User: The target is a WYL domain-containing protein from Desmospora, possibly just one domain of it: MIDETLRQAIRQEVPVQMIYLDQKGCITQRWVRVQSISRADILVYCLHKRAYRRFKRERVLAAALEDWSFSRCGMTGSTGMIGVD

The starting binder is a nanobody: QVQLVESGGGLVQAGGSLRLACIASGRGASRHSMAWFRQAPGKEREFVAAIFRVLDSTYYGESVKGRFTISRDNAKNTVYLQMNRLKPEDTAVYFCAAEGGGYLDLDNPSDYDFWGQGTQVTVSS

A model of the two together, with the target as the first chain:
């Protein structure tokens, strides 16, 4: 369940990869850190955009927890970046 | 550095079927969201189908919905496109693409970091 995944991400302090339907109707994939969950919205830090964003819960189409540290173990040629697979 | 190799293209009669395969190799090859795009002569690349890393969620372009099926075999690092009830307008070079872990707009080719060489699909009337 999406809500359970988002709450688990807050508790475990781990990023979420989510599929989100934006206001233009485009299906997008994003990496976020979930800060809080309200009735209609979620507050996230978008890792790629490096900005806080408020997303509509109804537009979150899928979400999964990812082991961000796993990406670091496999990195080659990247410096100072976390989350590269 | 992910390398993508498409196969399975060819010539087929209208109403027929083909199955394309995209084999991913290289470091991290099994952990990407992947898509198929196609390009007919003189046209821009068109989104066909995608399979996201998140729960293997699948999405289709409107012109292929119900006829094409995208799937993944993680043990083989391979993504398939099963194409049924093919029409002459499906004639195109089909490209496999993979994203590099950042922001991805599903149908924007610029957001995909890795591309195959393409495989020709020709549907005769």
């Amino acid at each position: 369940m999406i809500d359970e995944t988002l709450r688990q991400a807050i508790r475990q302090e781990v990023p979420v990869q989510m599929i989100y339907l934006d206001q233009k109707g485009c299906i997008t994939q994003r990496w976020v850190r979930v800060q809080s969950i309200s009735r209609a919205d979620i507050l996230v830090y978008c890792l790629h955009k490096r900005a806080y964003r408020r997303f509509k819960r109804e537009r979150v189409l899928a979400a999964a927890l990812e082991d961000w540290s796993f990406s670091r173990c496999g990195m080659t040629g990247s410096t100072g970046m976390i989350g590269v697979d | 550095q992910v390398q993508l190799v498409e196969s399975g293209g060819g010539l087929v009669q209208a109403g027929g079927s083909l199955r394309l395969a995209c084999i991913a190799s290289g470091r991290g090859a099994s952990r990407h969201s992947m898509a198929w795009f196609r390009q007919a002569p003189g046209k821009e690349r068109e989104f066909v189908a995608a399979i996201f890393r998140v729960l293997d969620s699948t999405y289709y372009g409107e012109s292929v919905k119900g006829r094409f099926t995208i799937s993944r075999d993680n043990a083989k690092n391979t993504v398939y496109l099963q194409m049924n009830r093919l029409k002459p307008e499906d004639t195109a070079v089909y490209f496999c693409a993979a994203e590099g872990g950042g922001y991805l707009d599903l149908d924007n080719p610029s957001d995909y970091d890795f591309w195959g060489q393409g495989t020709q699909v020709t549907v005769s009337s």

How does it sit on the target?

Expert: The prediction gives it no reliable placement. All structures and binding effects here are computed, and none is a laboratory result. Residues are numbered sequentially along each chain, without an antibody numbering scheme. Each round changes the template, meaning the best binder so far.

User: What does Y103H do, in CDR3?

Expert: Tyr103 has no dependable contacts to start from. With histidine, predicted affinity is about the same and the binder remains unplaced, so the template stays.

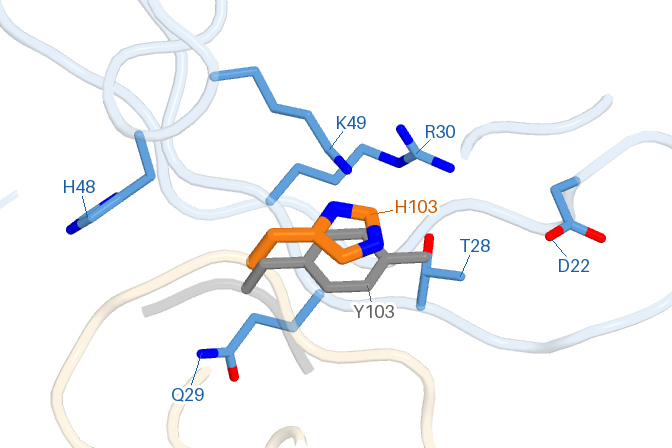
Y103H near target Thr28, Arg30 and His48, with the old side chain gray, the new one orange and target residues blue. Each close-up shows one of several predicted models, with close polar atoms joined by dashes; the discussion ignores those that don't recur across predictions.

User: And R53T+D105L?

Expert: Neither Arg53 in CDR2 nor Asp105 in CDR3 has a known partner. Removing both charges leaves computed binding essentially level. No pose settles, and the pair is dropped.

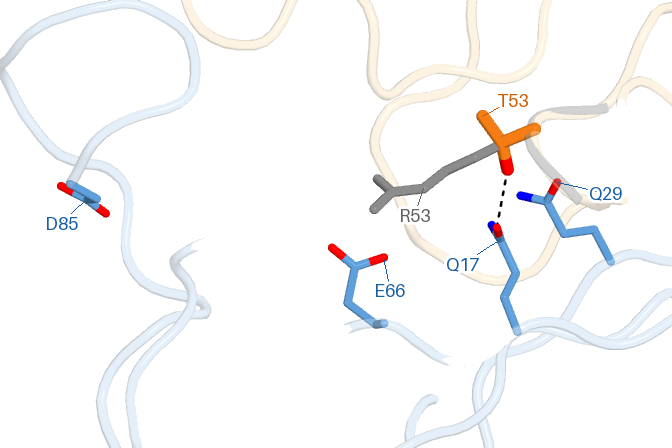
R53T with target Gln17, Gln29 and Glu66.

User: How about G28I+Y59E?

Expert: Gly28 is in CDR1 and Tyr59 in CDR2, both without assignable contacts. The result is a predicted loss, and the template stays. With no trustworthy pose, the cause is unclear.

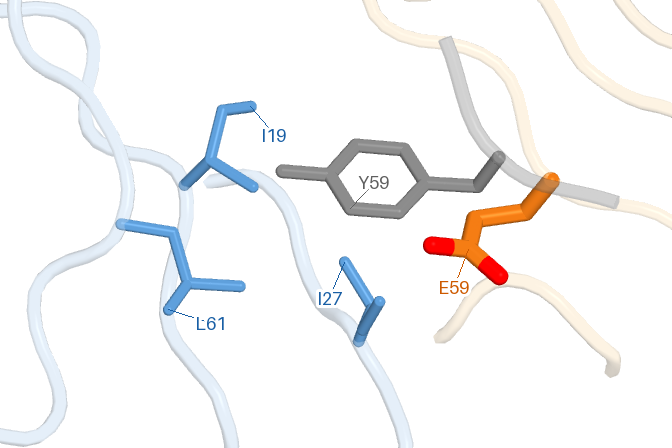
Y59E with target Ile19, Ile27 and Leu61.

User: What about D56G+Y103L+D107S?

Expert: Asp56 belongs to CDR2, Tyr103 and Asp107 to CDR3, and their partners are unknown. Computed binding goes down, so the set is discarded. The binder is still unplaced, and no single change can be blamed.

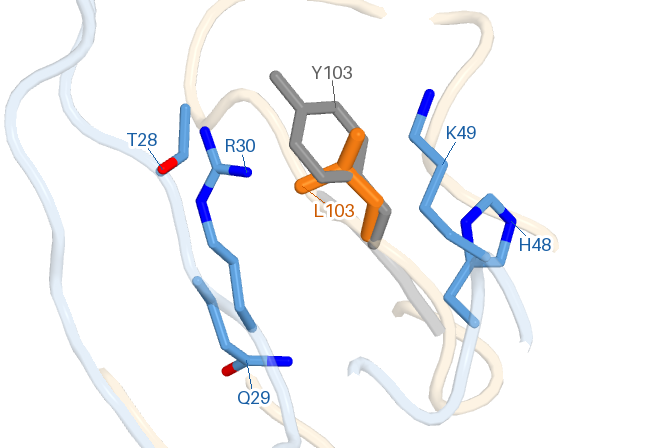
Y103L near target Thr28, Arg30 and His48, with the old binder laid onto the new pose.

User: What happens with L104F?

Expert: Leu104, in CDR3, has no established contact either. Phenylalanine is predicted to diminish binding, and leucine stays. The ring may be too bulky, but there is no firm pose to check.

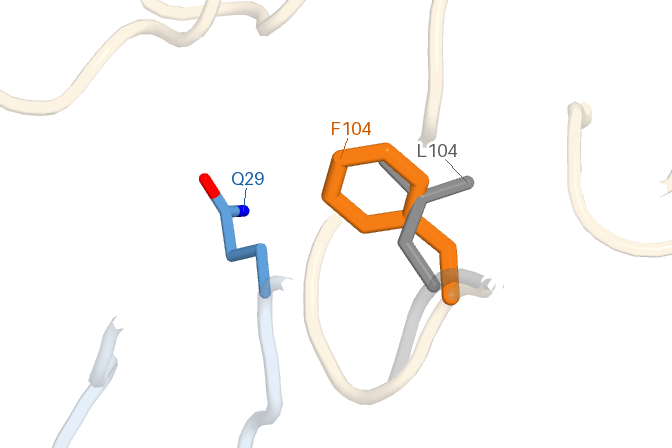
L104F beside target Gln29, with the old binder laid onto the new pose.

User: And G102L?

Expert: Gly102, also in CDR3, has no side chain and no defined partner. Leucine brings a predicted gain and enters the template. A credible pose appears: Leu102 forms a backbone-to-backbone hydrogen bond with target Trp31 and rests against that residue, Leu47 and His48. It probably covers a hydrophobic patch while making the loop less flexible, which would favor pairing with the target's strand.

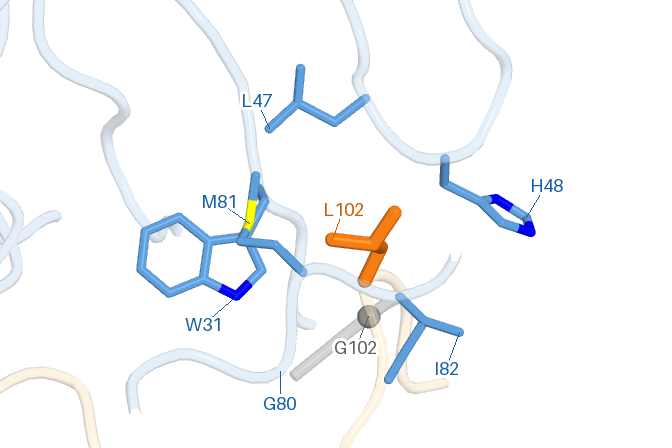
G102L with target Trp31, Leu47 and His48.

User: What does L106M do further along that loop?

Expert: Leu106 lies against target Ile27, and their backbones are hydrogen-bonded. With methionine, predicted affinity is higher, and the change is kept. The contacts are the same, so they don't explain the gain, though a flexible, unbranched side chain may fit more comfortably.

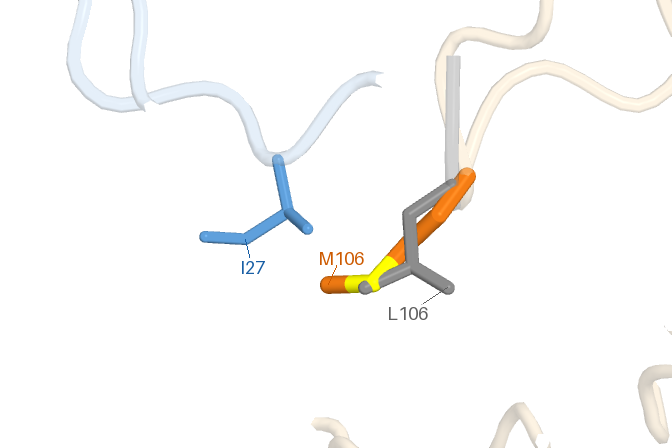
L106M beside target Ile27.

User: How does R53Q fare?

Expert: Arg53 leans on target Trp31 and makes a salt bridge with Glu66. Computed binding hardly moves, so the template is unchanged. Gln53 instead meets target Gln17 and makes a hydrogen bond involving backbone with Gln29. Binder Val54 picks up target Met18 and Gln29, and binder Leu55 reaches target Ala64, while binder Leu104 loses its packing with target Gln29. The exchanges seem to cancel.

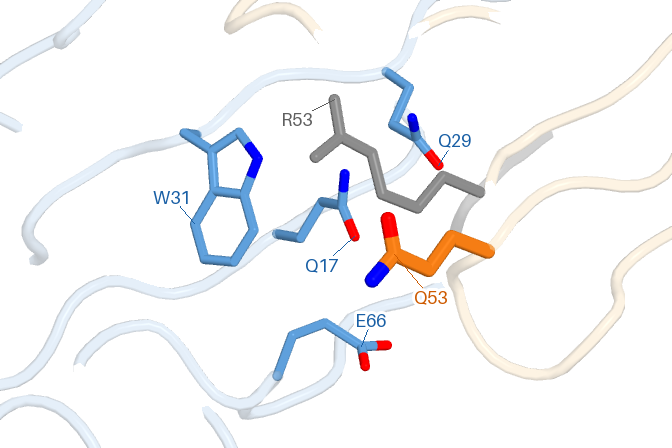
R53Q with target Gln17, Gln29, Trp31 and Glu66.

User: What about G28Y+Y59D?

Expert: Gly28 has no lasting contact, while Tyr59 covers target Ile19, Ile27 and Leu61. The pair gives a large predicted loss and is rejected. The binder no longer has a reliable placement. A carboxylate would suit that greasy patch poorly, consistent with the earlier loss involving Y59E, but position 28 changes in both rounds and could contribute.

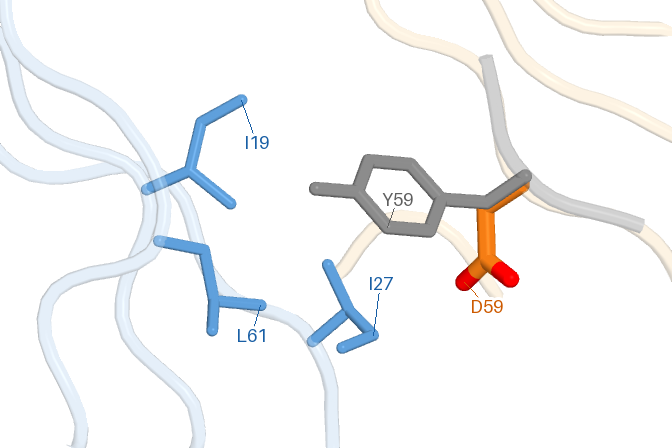
Y59D near target Ile19, Ile27 and Leu61, with the variant laid onto the earlier design's pose.

User: And M106F?

Expert: Met106 holds target Ile27 through packing and a backbone hydrogen bond. Computed binding goes down sharply, and methionine stays. The pose becomes uncertain, perhaps because a rigid ring cannot fit where leucine and methionine do without disturbing the backbone pairing.

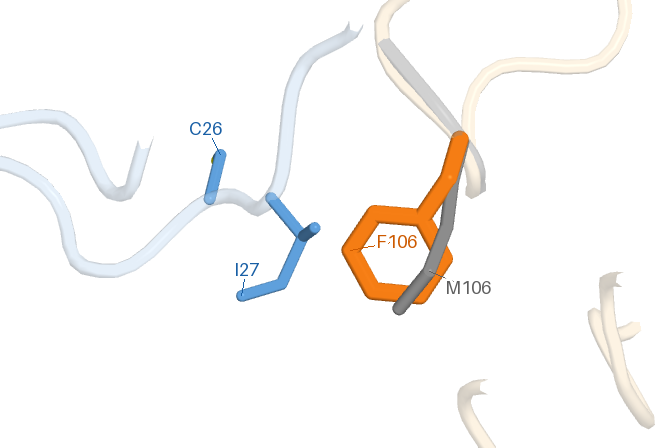
M106F with target Cys26 and Ile27.

User: What comes of H32R+M34V+R53Q?

Expert: His32 and Met34, in CDR1, make no persistent target contact, and Arg53 has target Trp31 and Glu66. The combination is predicted to stabilize the complex and becomes the template. Gln53 hydrogen-bonds to target Gln17 and touches Glu66. Binder Val54 gains target Gln29 and binder Leu102 gains target Trp68, while binder Glu99 loses its hydrogen bond to target Gln29.

Arg32 and Val34 still don't engage the target steadily. Since R53Q alone is neutral, at least one of them appears to matter, possibly by shaping the loops.

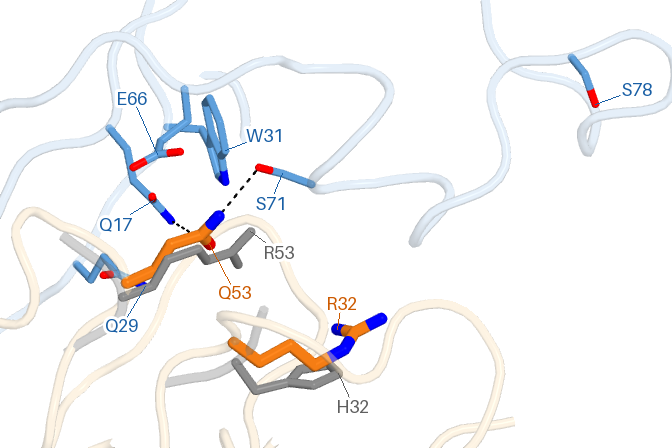
R53Q and H32R with target Gln17, Gln29, Trp31, Glu66 and Ser71.

User: What does Y103T do?

Expert: Tyr103 lies against target Thr28, Arg30 and His48. Predicted affinity is much lower with threonine, so tyrosine is retained. No dependable pose survives. A broad ring probably spans these residues as a short side chain cannot. That fits the neutral histidine and the loss involving leucine, although both come from an unplaced binder.

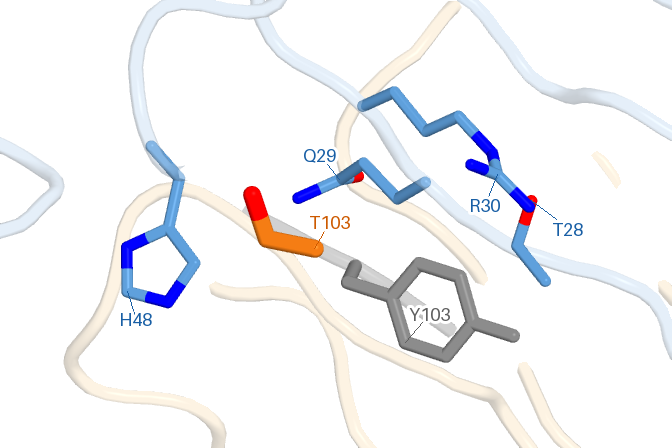
Y103T with target Thr28, Arg30 and His48.

User: How about Q53Y+Y59F+L102F?

Expert: Gln53 hydrogen-bonds to target Gln17 and touches Glu66, and Tyr59 covers target Ile19 and Ile27. Leu102 contacts target Trp31, Leu47, His48 and Trp68. Together the changes are predicted to destabilize the complex, and none is kept.

Tyr53 touches target Gln17 without the hydrogen bond, Phe59 adds target Leu61, and Phe102 gives up target Trp68 but keeps its backbone bond. Binder Glu99 regains target Gln29, while binder Val54 loses it and binder Arg31 loses a salt bridge to target Glu66. The lost polar contacts may outweigh the gains, but no change is isolated.

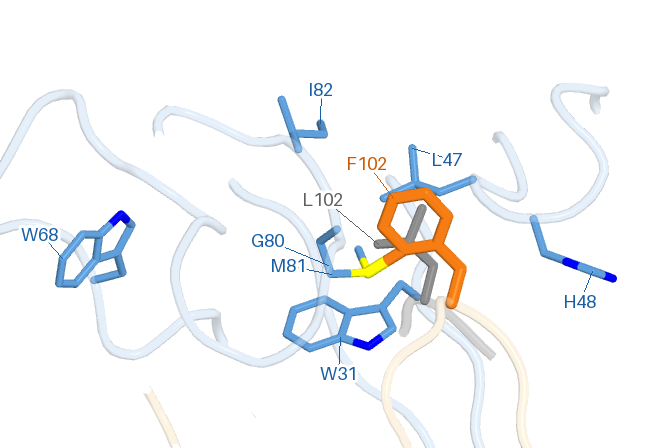
L102F with target Trp31, Leu47, His48 and Trp68.

User: And L104I?

Expert: Leu104 rests on target Gln29 and pairs with its backbone. The isomer gives a predicted loss, so leucine stays. Ile104 makes the same contacts, leaving the result unexplained. Given the phenylalanine result too, this position may be sensitive to shape.

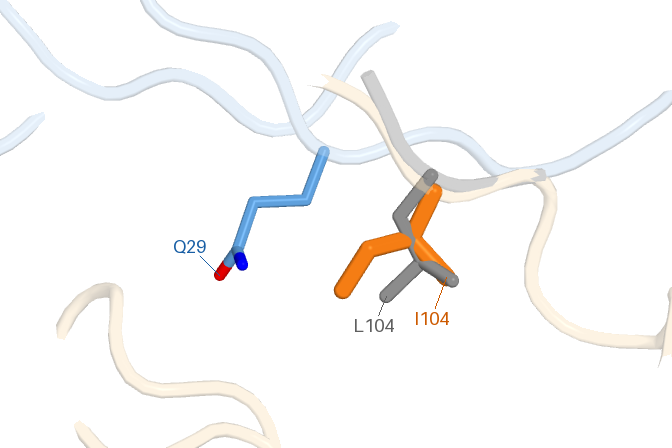
L104I beside target Gln29.

User: What happens with S33T+D107S?

Expert: Ser33, in CDR1, hydrogen-bonds to target Gln29, and Asp107 has no regular partner. Computed binding goes up, and both changes are carried forward. Thr33 keeps the bond, and Ser107 still has no steady contact. Binder Asp105 now touches target Cys26, while binder Val54 leaves target Gln29. The added methyl group or the removed charge could be responsible.

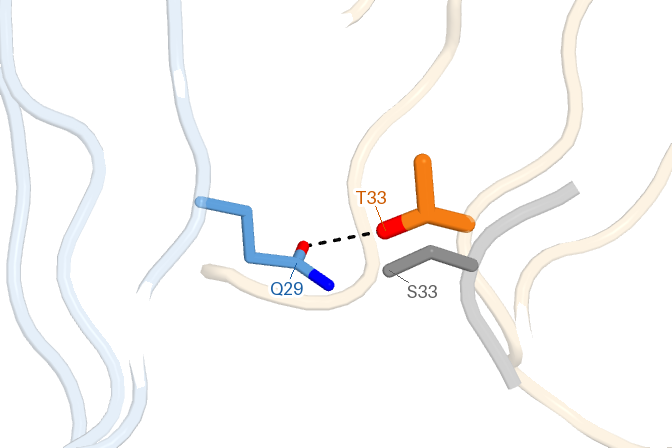
S33T beside target Gln29.

User: What about T33I?

Expert: Thr33 has that hydrogen bond to target Gln29. Isoleucine is predicted to boost binding and joins the template. It trades the bond for packing against Gln29, and the pose shifts. Binder Arg31 moves its salt bridge from target Glu66 to Asp67, binder Arg27 reaches target Asp85, and binder Phe52 leaves target Ile27 and Gln29. The hydroxyl seems dispensable, and the benefit may come from nonpolar contact or from the repositioning.

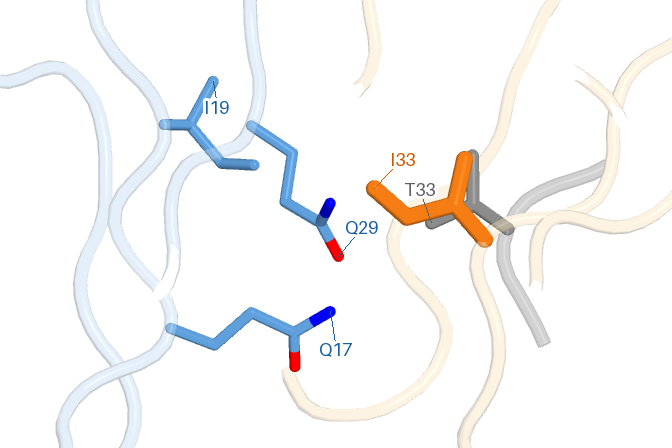
T33I with target Gln17, Ile19 and Gln29.

User: And M106T?

Expert: Met106 now touches target Ile19 as well as Ile27, whose backbone it still pairs with. Predicted affinity is lower with threonine, and the template stands. Thr106 keeps its hold on Ile27 and adds a hydrogen bond to that backbone, but misses Ile19. Binder Glu99 and Gly101 lose their bonds to target Arg72, though binder Arg32 also escapes that like charge. The extra hydrogen bond apparently cannot make up for the lost reach and the distant losses.

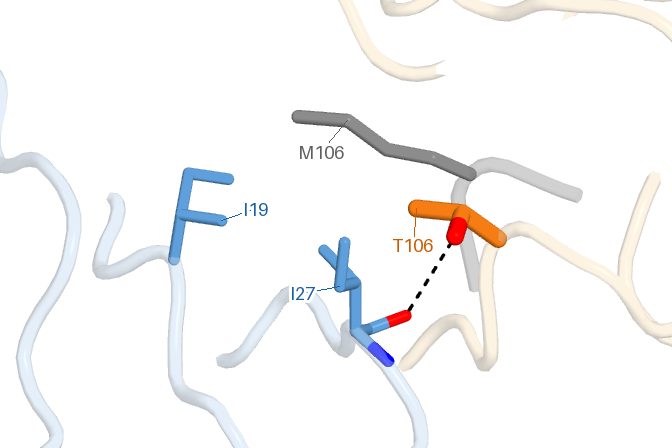
M106T with target Ile19 and Ile27.

User: What does D105N do?

Expert: Asp105 sits against target Cys26. The amide makes no appreciable predicted difference and is not adopted. Asn105 keeps the contact, suggesting that the charge matters little here.

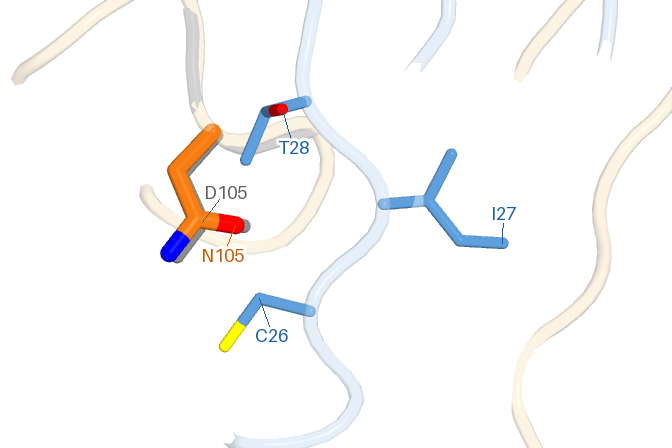
D105N with target Cys26, Ile27 and Thr28.

User: How about R31K?

Expert: Arg31, in CDR1, touches target Asp67 and Phe70, forming a salt bridge with the former. Computed binding is about level, and arginine stays. Lys31 keeps only Phe70, and binder Arg27 loses target Asp85. These contacts with acidic residues seem to add little, perhaps because water competes for them.

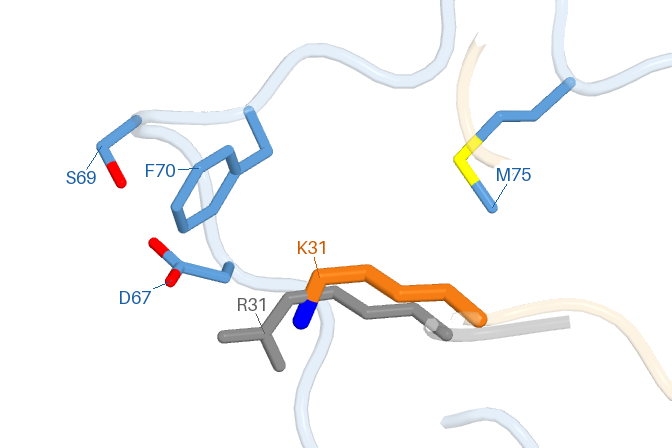
R31K with target Asp67, Ser69 and Phe70.

User: Which design is best overall, and what does this target want?

Expert: The best carries H32R+S33I+M34V+R53Q+G102L+L106M+D107S. Its predicted binding is far stronger than the start's, and its interface is modelled with confidence: QVQLVESGGGLVQAGGSLRLACIASGRGASRRIVAWFRQAPGKEREFVAAIFQVLDSTYYGESVKGRFTISRDNAKNTVYLQMNRLKPEDTAVYFCAAEGGLYLDMSNPSDYDFWGQGTQVTVSS

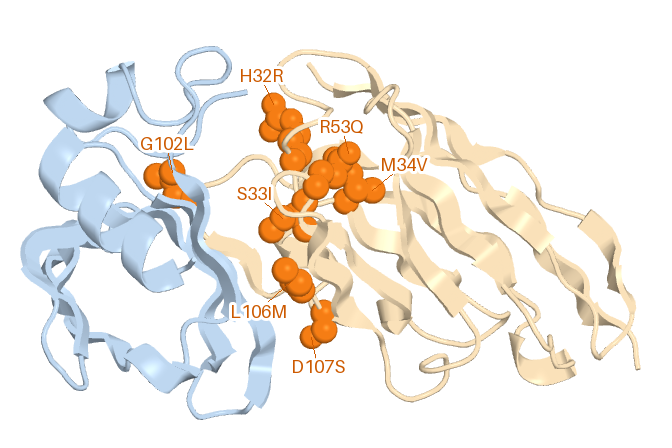
The final complex, with the target pale blue, the binder pale orange and side chains that differ from the start as orange spheres.

The predictions favor a CDR3 that runs along the target's strand, with binder positions 102, 104 and 106 bonding backbone to backbone with target Trp31, Gln29 and Ile27. The preferred side chains are leucine at 102 for the target's Trp31, Leu47 and His48 patch, an aromatic ring at 103, leucine at 104, and a long, flexible hydrophobe such as methionine at 106.

Around that core, isoleucine is favored at binder position 33, against target Gln29. Binder Tyr59 covers target Ile19 and Ile27, and binder Phe52, untested by any change, lies on target Gln17, Ile19, Ala62 and Ala64. The salt bridges from binder positions 31 and 53, and the charge at 105, look optional.

The predictions disfavor glycine at 102, threonine at 103 or 106, phenylalanine at 104 or 106, isoleucine at 104 and, less certainly, an acidic residue at 59.